User: The target is an IPT/TIG domain of mouse Plexin-A4, and the binder is an antibody Fv.

Target sequence: PVFEAFSPSGILELKPGTPIILKGKNLIPPVAGGNVKLNYTVLVGEKPCTVTVSDVQLLCESPNLIGRHKVMARVGGMEYSPGMVYIAP

Starting design: VH: QVELVQSGAEVKKPGESLKISCKGSGYISNFPMVGWVRQAPGKGLEWMGIIFPDFGKTRYSPSFQGQVTISADKSISTAYLQWSSLKASDTAMYYCATGLLAGTESDYWGQGTLVTVSS VL: DIALTQPASVSGSPGQSITISCTGTSSYIGRTNDVSWYQQHPGKAPKLMIYDVSKRPSGVSNRFSGSKSGNTASLTISGLQAEDEADYYCSSSSQNLQEHVFGGGTKLTVL

Modelled complex:
Amino acid sequence: PVFEAFSPSGILELKPGTPIILKGKNLIPPVAGGNVKLNYTVLVGEKPCTVTVSDVQLLCESPNLIGRHKVMARVGGMEYSPGMVYIAP
Amino acid sequence: QVELVQSGAEVKKPGESLKISCKGSGYISNFPMVGWVRQAPGKGLEWMGIIFPDFGKTRYSPSFQGQVTISADKSISTAYLQWSSLKASDTAMYYCATGLLAGTESDYWGQGTLVTVSS
Amino acid sequence: DIALTQPASVSGSPGQSITISCTGTSSYIGRTNDVSWYQQHPGKAPKLMIYDVSKRPSGVSNRFSGSKSGNTASLTISGLQAEDEADYYCSSSSQNLQEHVFGGGTKLTVL
């Protein structure tokens, strides 16, 4: 799988309660006779979020946070940060 | 293969209620997000809103807030667009889509549902 | 109530290049790369031609290219063909607004 950074600035500005969309590619890799189910973990700051996976994106139910927080995606022992979110009060 | 199949065309009178549907199939049938788009006859595309079924969250365009209800039943991979009281100005083609609302290369649209509201 | 402004029509001859503009505000165009272009033939659902300003989905011809400068995004179609005759819509699909807005559309006629 491959993840995109938040564009253009690396900071995604959100209203409170807005789901976070992490854009990517090959997030559900094909295999013979089906697709591999990968286990994704997404953290906003230090808080995990509920994640919905598709081939092109992860949806993270935004935690109840305000301010700037680093976003981290983990899969298969690898980590990627698309950048930060700013959740406006 | 991903497919979005919408319910059939509707002919209604002003004041009647209506619920139209959009059913997904294929490997993304869990419906991570589903948007609705209106196109009045001879007019352009208008975004109405989006639902995130797994989170129970819905976001409406300001132009449609309070005018329609968007809902979903994720157990059957189906999203809905609903009016409590139709107006003649609701006559339009209605599309559901999964890809356009996230700005990704994914591009899945239903075939459209024509709703005609006339006396 | 159009946040993104496009010309109503453009035309070109087979083999030529044309450009369709989409002008908005910094919120819709200048400060975001979530800008897309859709093609719609009569009676059909829209088809995504360009996303993220300039990226093409798999299966879209490299005759279609996108760019932006300031608050104006542009779709360029080179080597015009009869099949390109359609309506074209720009859109902004902002993650931070959780909104999608369409331009008013441009009818392309291939002469």

What does the site look like?

Model: It spans several strands and their adjoining loops. Target P19, I21 and L59 form a hydrophobic patch covered by the heavy chain, while target K23 and E4 form salt bridges with the light chain. Every structure and binding verdict here is a prediction from a modelled interface, not a measurement.

Binder residues carry H: or L: for the heavy or light chain, and unprefixed residues are the target's. Numbering runs sequentially along each chain rather than following an antibody scheme. Each mutant is built on and compared with the incumbent, the best design so far.

User: If we swap in L:N96->S, does the binder hold onto the target any differently?

Model: Yes, it is predicted to hold on slightly better, and becomes the incumbent. In CDR-L3, asparagine rests against target E13, whereas the smaller serine hydrogen-bonds to that residue's backbone. The backbone of H:A102 also gains a hydrogen bond to target Q57. Either bond might explain the small advantage.

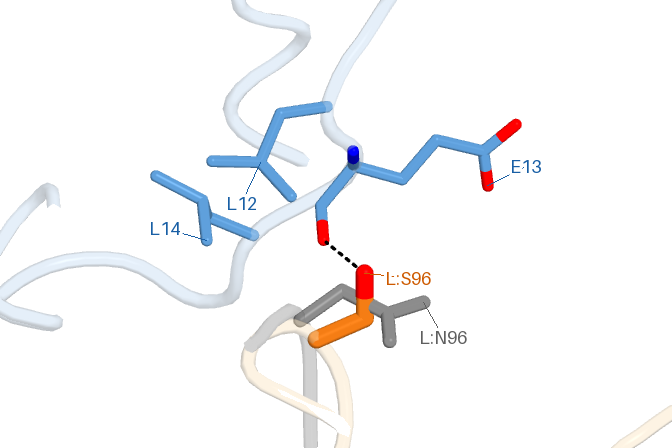
L:N96->S beside target L12, E13 and L14, with the old side chain gray, the new one orange and target residues blue. Throughout, dashed lines are the polar contacts of just the one model drawn; the text goes by what most predictions agree on, which may be fewer bonds.

User: Can H:N30->T/L:R31->V/L:K55->H/L:S96->M out-bind the incumbent?

Model: No, the prediction is a tie, so the incumbent stays. H:30 and L:31 only graze the target before and after. Histidine at L:55 gives up the salt bridge to target E4, and methionine at L:96 replaces the hydrogen bond to E13 with packing. New heavy-chain contacts with P19 and I21 may offset the losses.

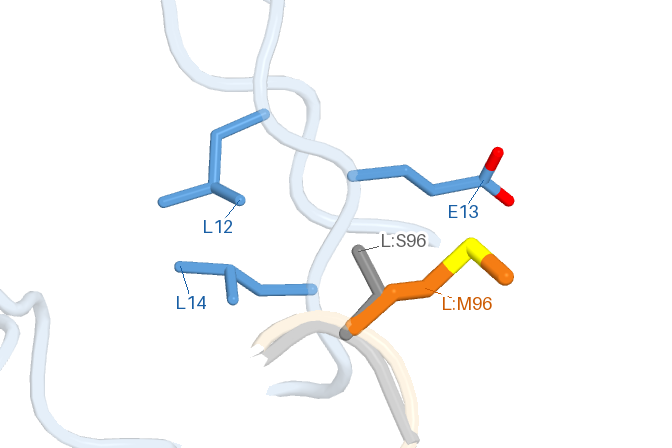
L:S96->M beside target L12, E13 and L14.

User: Claim: H:S106->M makes a better binder than the incumbent. Agree or disagree?

Model: Disagree; predicted binding is about equal, and serine stays. Methionine at this CDR-H3 position still lies against target V56 but lacks serine's hydrogen bond to D55. Contacts elsewhere come and go, apparently in balance.

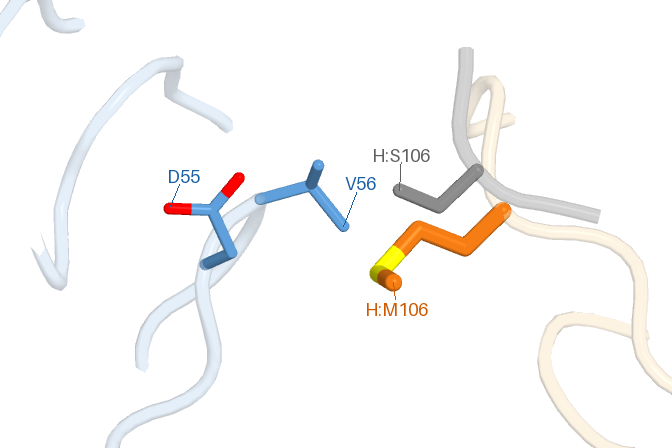
H:S106->M beside target D55 and V56.

User: Describe the change in predicted affinity from H:S29->P/H:D54->A/H:G103->E/H:S106->L.

Model: Predicted affinity falls sharply, and the mutant is dropped. It has no reliable bound arrangement, so only the old contacts offer clues. H:S29 has no stable contact, but H:D54 and H:S106 hydrogen-bond to target T52 and D55, which their nonpolar replacements' side chains cannot do. The H:G103 backbone bonds to target K23, where glutamate might crowd the loop. No single mutation can be blamed.

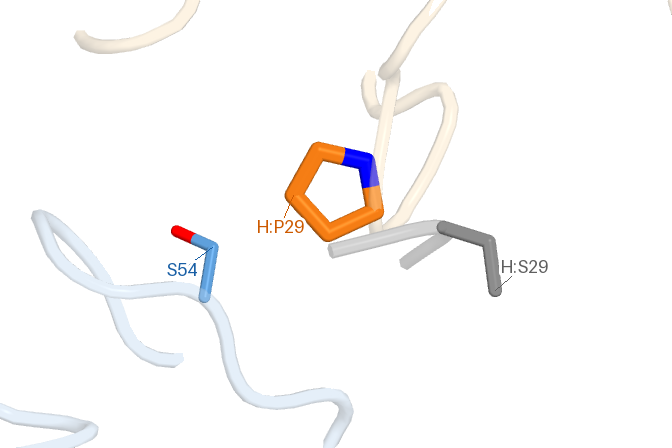
H:S29->P beside target S54.

User: True or false: with H:P32->L/L:S96->N, the binder no longer binds as well as the incumbent.

Model: False; it is predicted to bind better, and both mutations carry forward. In CDR-H1, proline touches only target L59, while leucine reaches T52, V53, S54, Q57 and L59. The restored L:N96 packs against target E13 and makes a backbone-to-backbone hydrogen bond with it. A longer hydrophobic side chain covering more of the strands plausibly drives the gain, though the two mutations arrive together.

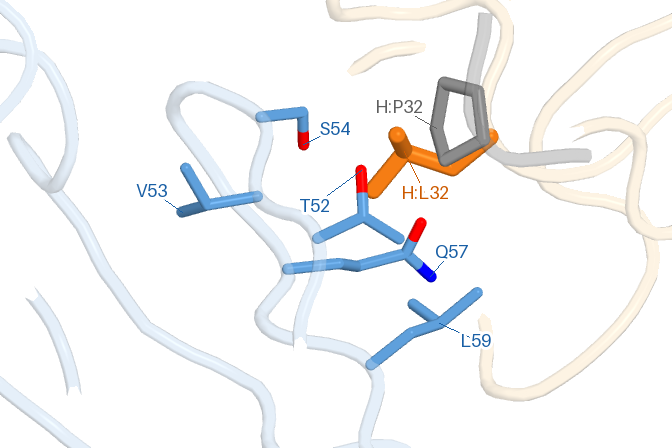
H:P32->L among target T52, V53, S54, Q57 and L59.

User: Choose one label for L:L97->G: beneficial, detrimental or neutral.

Model: Neutral, by prediction, so leucine stays. This CDR-L3 side chain only brushes target K15, and glycine makes no lasting contact, so little is lost locally. CDR-H3 sheds two backbone hydrogen bonds to the target while CDR-H1 gains contacts, perhaps in compensation.

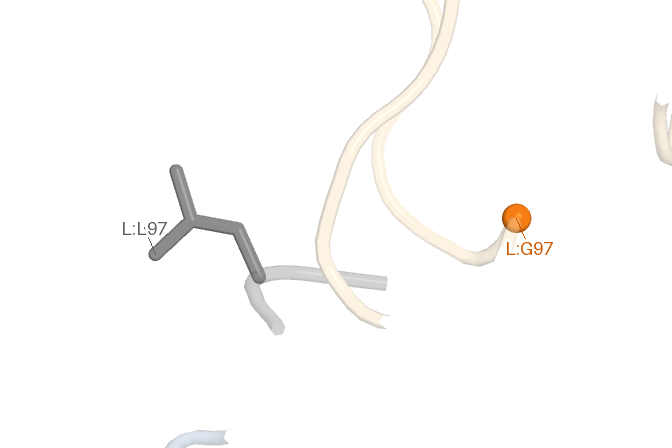
L:L97->G, with the old binder laid onto the new pose and no target residue near enough to draw.

User: If we swap in H:L32->Y/H:F55->L/L:Q95->F/L:N96->F, does the hold change?

Model: Yes, the modelled hold is far weaker, and the incumbent stands. Tyrosine at H:32 hydrogen-bonds to target Q57 but loses T52, V53 and L59. In CDR-H2, H:F55 spans target P19, T50, T52, L59, C60 and E61, of which leucine keeps only P19, L59 and E61. The new light-chain rings sit along target E13 to K15. Thinner packing around L59 is a plausible cause, but those rings may also contribute.

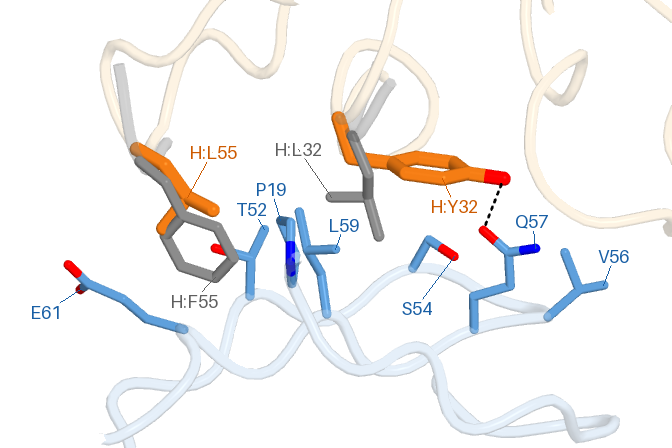
H:F55->L/H:L32->Y with target P19, T52, S54, Q57, L59 and E61.

User: Can H:S106->H out-bind the incumbent?

Model: No, it ties in computed binding and is not kept. Serine only skims target D55 and V56 in this incumbent, while histidine settles against V56. As with methionine, extra bulk here seems tolerated but unrewarded.

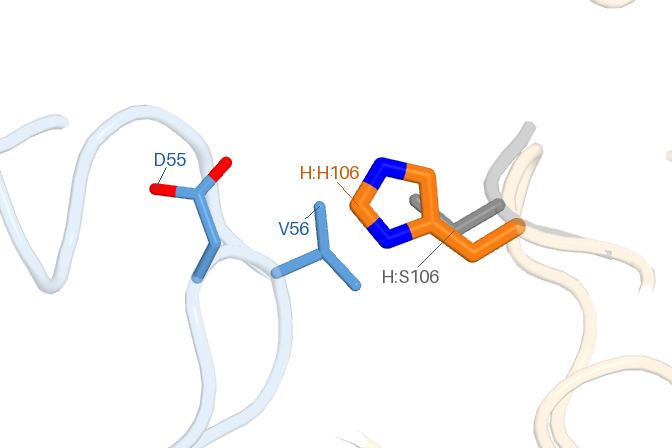
H:S106->H beside target D55 and V56.

User: Claim: H:A102->S/H:T104->S/L:R31->Y/L:E99->W is a better binder than the incumbent. Agree or disagree?

Model: Agree; it is predicted to bind better and becomes the incumbent. The local contacts do not explain why. H:S102 keeps alanine's packing against target I21 and backbone hydrogen bond to Q57, and H:S104 keeps threonine's contacts with V56 and Q57. L:Y31 only grazes target P8, and L:99 has no stable contact either way. Nearby, L:N33 and L:L97 gain packing against target S7 and L14, so the benefit may be indirect.

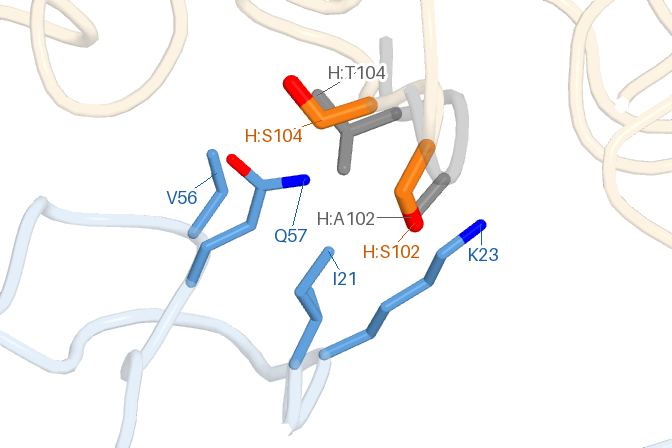
H:A102->S/H:T104->S with target I21, K23, V56 and Q57.

User: How does predicted affinity change with H:I28->T/H:S104->T?

Model: Predicted affinity holds steady, and neither mutation is kept. H:28 goes from no stable contact to touching the target's own I28. At H:104, threonine meets target V56 and Q57 just as serine does, suggesting that either small hydroxyl side chain serves.

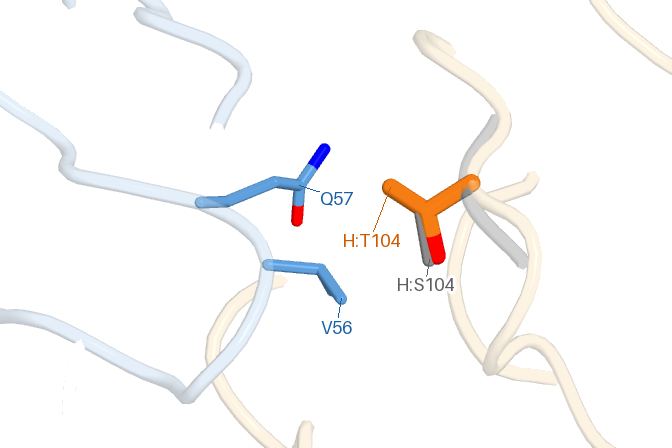
H:S104->T beside target V56 and Q57.

User: True or false: with H:K57->Y/L:Q95->R, the binder no longer matches the incumbent.

Model: False; it is expected to bind just as well, so the incumbent remains. Lysine at H:57 hydrogen-bonds to the backbone of target G17 and touches E61. Tyrosine instead lies along G17, T18 and P19 and bonds to T18, apparently an even trade. L:95 hardly reaches target E13 with either side chain.

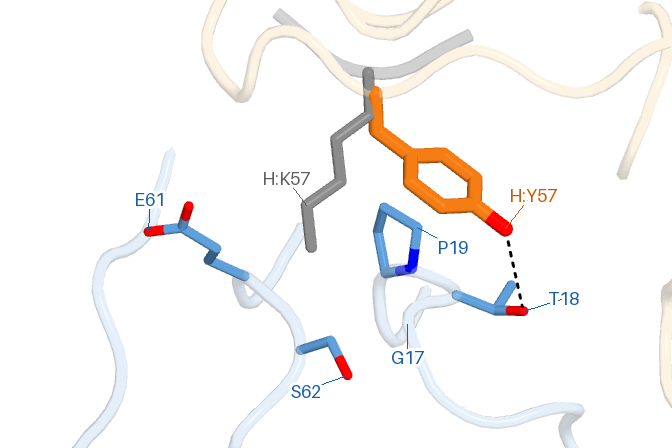
H:K57->Y with target G17, T18, P19 and E61.

User: Is H:D54->T beneficial, detrimental or neutral?

Model: Neutral in the prediction, and aspartate stays. Threonine in this CDR-H2 position keeps the packing against target T52 but loses the hydrogen bond. Neither that bond nor the negative charge appears essential, though new contacts elsewhere may compensate.

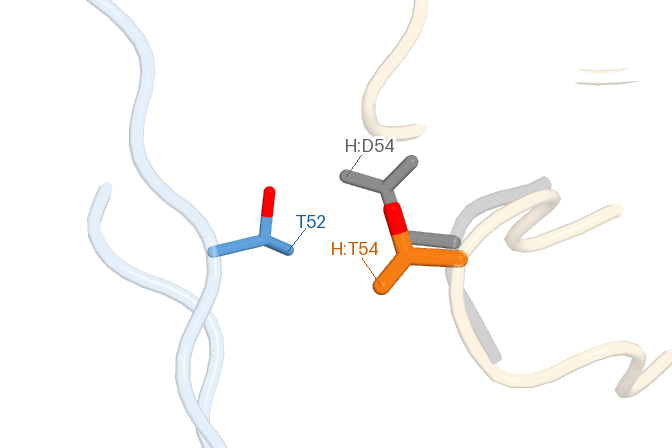
H:D54->T beside target T52.

User: If we swap in H:F55->H/H:S102->W, does the binder hold on any differently?

Model: Yes, it is predicted to lose much of its hold, and the mutant is discarded. No trustworthy pose emerges, so the new contacts are unknown. Histidine is more polar than the phenylalanine covering target P19 and L59, and tryptophan may be too large for serine's place against I21. Either or both could be responsible.

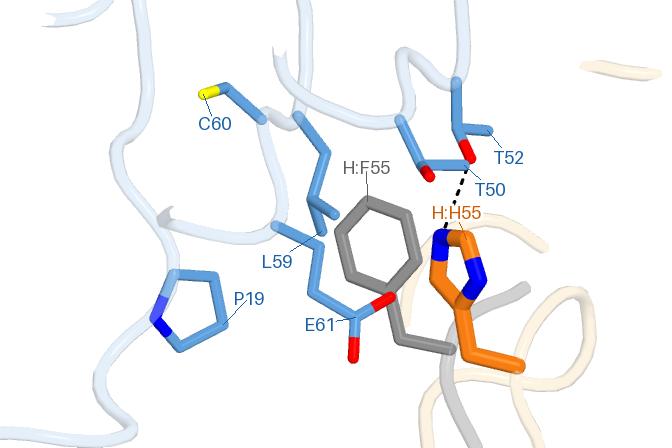
H:F55->H with target P19, T50, T52, L59, C60 and E61.

User: Can H:L32->P/H:D54->A/H:S102->A/L:L97->R out-bind the incumbent?

Model: No, it falls short in predicted binding and is set aside. Proline keeps only target S54 and L59 from leucine's broad footprint. The hydrogen bonds from H:54 to target T52 and from the H:102 backbone to Q57 disappear. Arginine at L:97 also brings a positive charge close to target K23. Lost contacts and repulsion may both contribute.

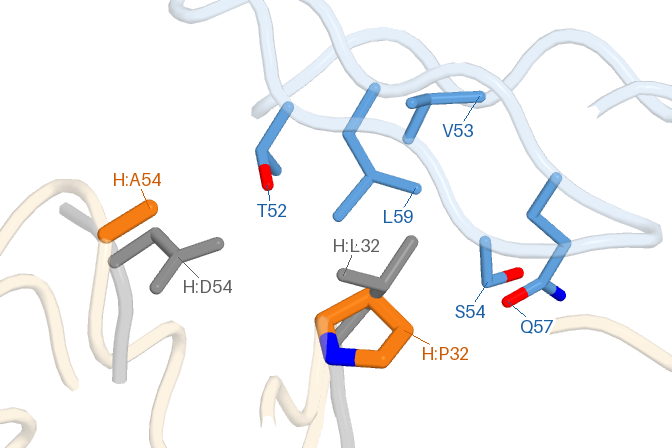
H:L32->P/H:D54->A with target T52, V53, S54, Q57 and L59.

User: Claim: H:L32->N makes a better binder than the incumbent. Agree or disagree?

Model: Disagree; it is predicted to bind far worse, so leucine stays. Leucine spans target T52 to S54, Q57 and L59, whereas the asparagine mutant cannot be placed with confidence. The two side chains are similar in size, so this lone mutation suggests that leucine's nonpolar surface matters.

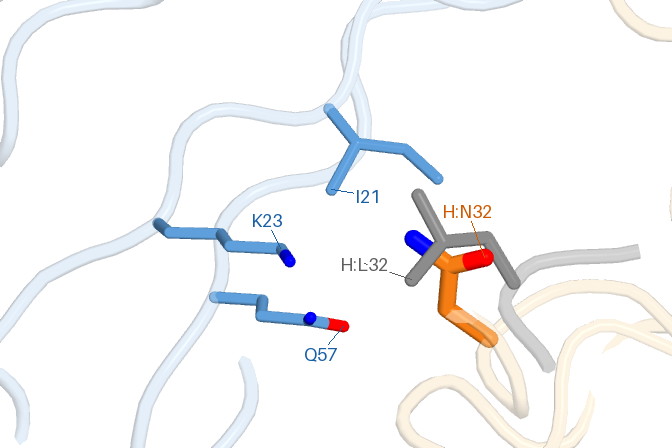
H:L32->N, with the old binder laid onto the new pose and target I21, K23 and Q57 drawn.

User: Describe the change in predicted affinity from L:N96->H.

Model: Predicted affinity falls steeply, and asparagine stays. It touches target E13 and L14, while histidine keeps only E13. Farther away, H:S102 loses target I21 and Q57, H:R59 loses its bond to T18, and H:Y27 gains contacts, hinting that the binder shifts. Since serine works here and flexible methionine appears in a tied mutant, the trouble may be the rigid ring rather than size alone.

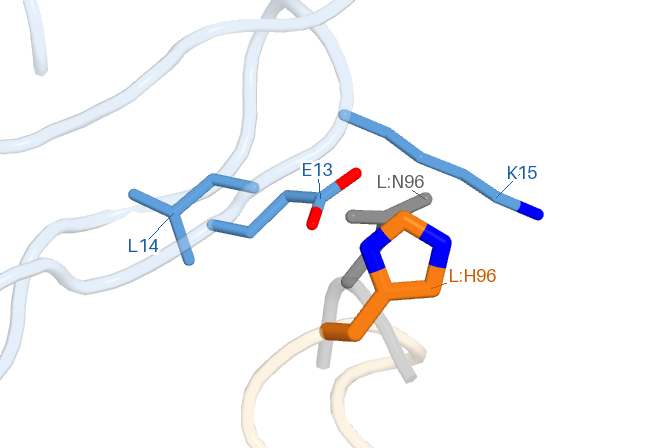
L:N96->H beside target E13, L14 and K15.

User: Which design is best overall?

Model: The incumbent, which differs from the start by H:P32->L/H:A102->S/H:T104->S/L:R31->Y/L:E99->W. It is predicted to bind far better than the start, with moderate confidence in its interface.

Final design: VH: QVELVQSGAEVKKPGESLKISCKGSGYISNFLMVGWVRQAPGKGLEWMGIIFPDFGKTRYSPSFQGQVTISADKSISTAYLQWSSLKASDTAMYYCATGLLSGSESDYWGQGTLVTVSS VL: DIALTQPASVSGSPGQSITISCTGTSSYIGYTNDVSWYQQHPGKAPKLMIYDVSKRPSGVSNRFSGSKSGNTASLTISGLQAEDEADYYCSSSSQNLQWHVFGGGTKLTVL

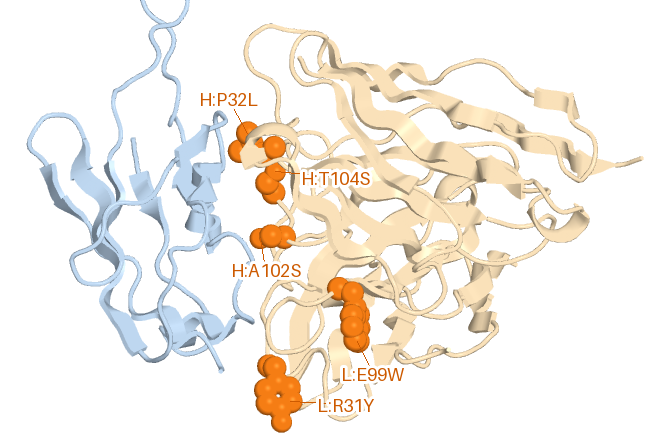
The whole final complex, with the target pale blue, the binder pale orange and side chains that differ from the start as orange spheres.

User: What does this target want from a binder?

Model: The predictions favor broad hydrophobic packing around target L59 and P19, supplied by H:L32, H:F52 and H:F55. Leucine at H:32 has the clearest support, since H:F55 is only replaced alongside other mutations and H:F52 is never varied. They also favor small residues at H:102 to H:104, lying against target I21, K23, V56 and Q57, and asparagine or serine at L:96 beside E13. The acidic L:D34 and L:D52 pair with target K23, though their necessity is untested. H:54, H:57 and H:106 accept some substitutions without predicted gain.

The predictions argue against asparagine at H:32 and histidine at L:96. Less certainly, because the evidence comes from combined mutations, they disfavor proline or tyrosine at H:32, a smaller or more polar H:55, bulk at H:102 or H:103, phenylalanine at L:96, and positive charge near target K23.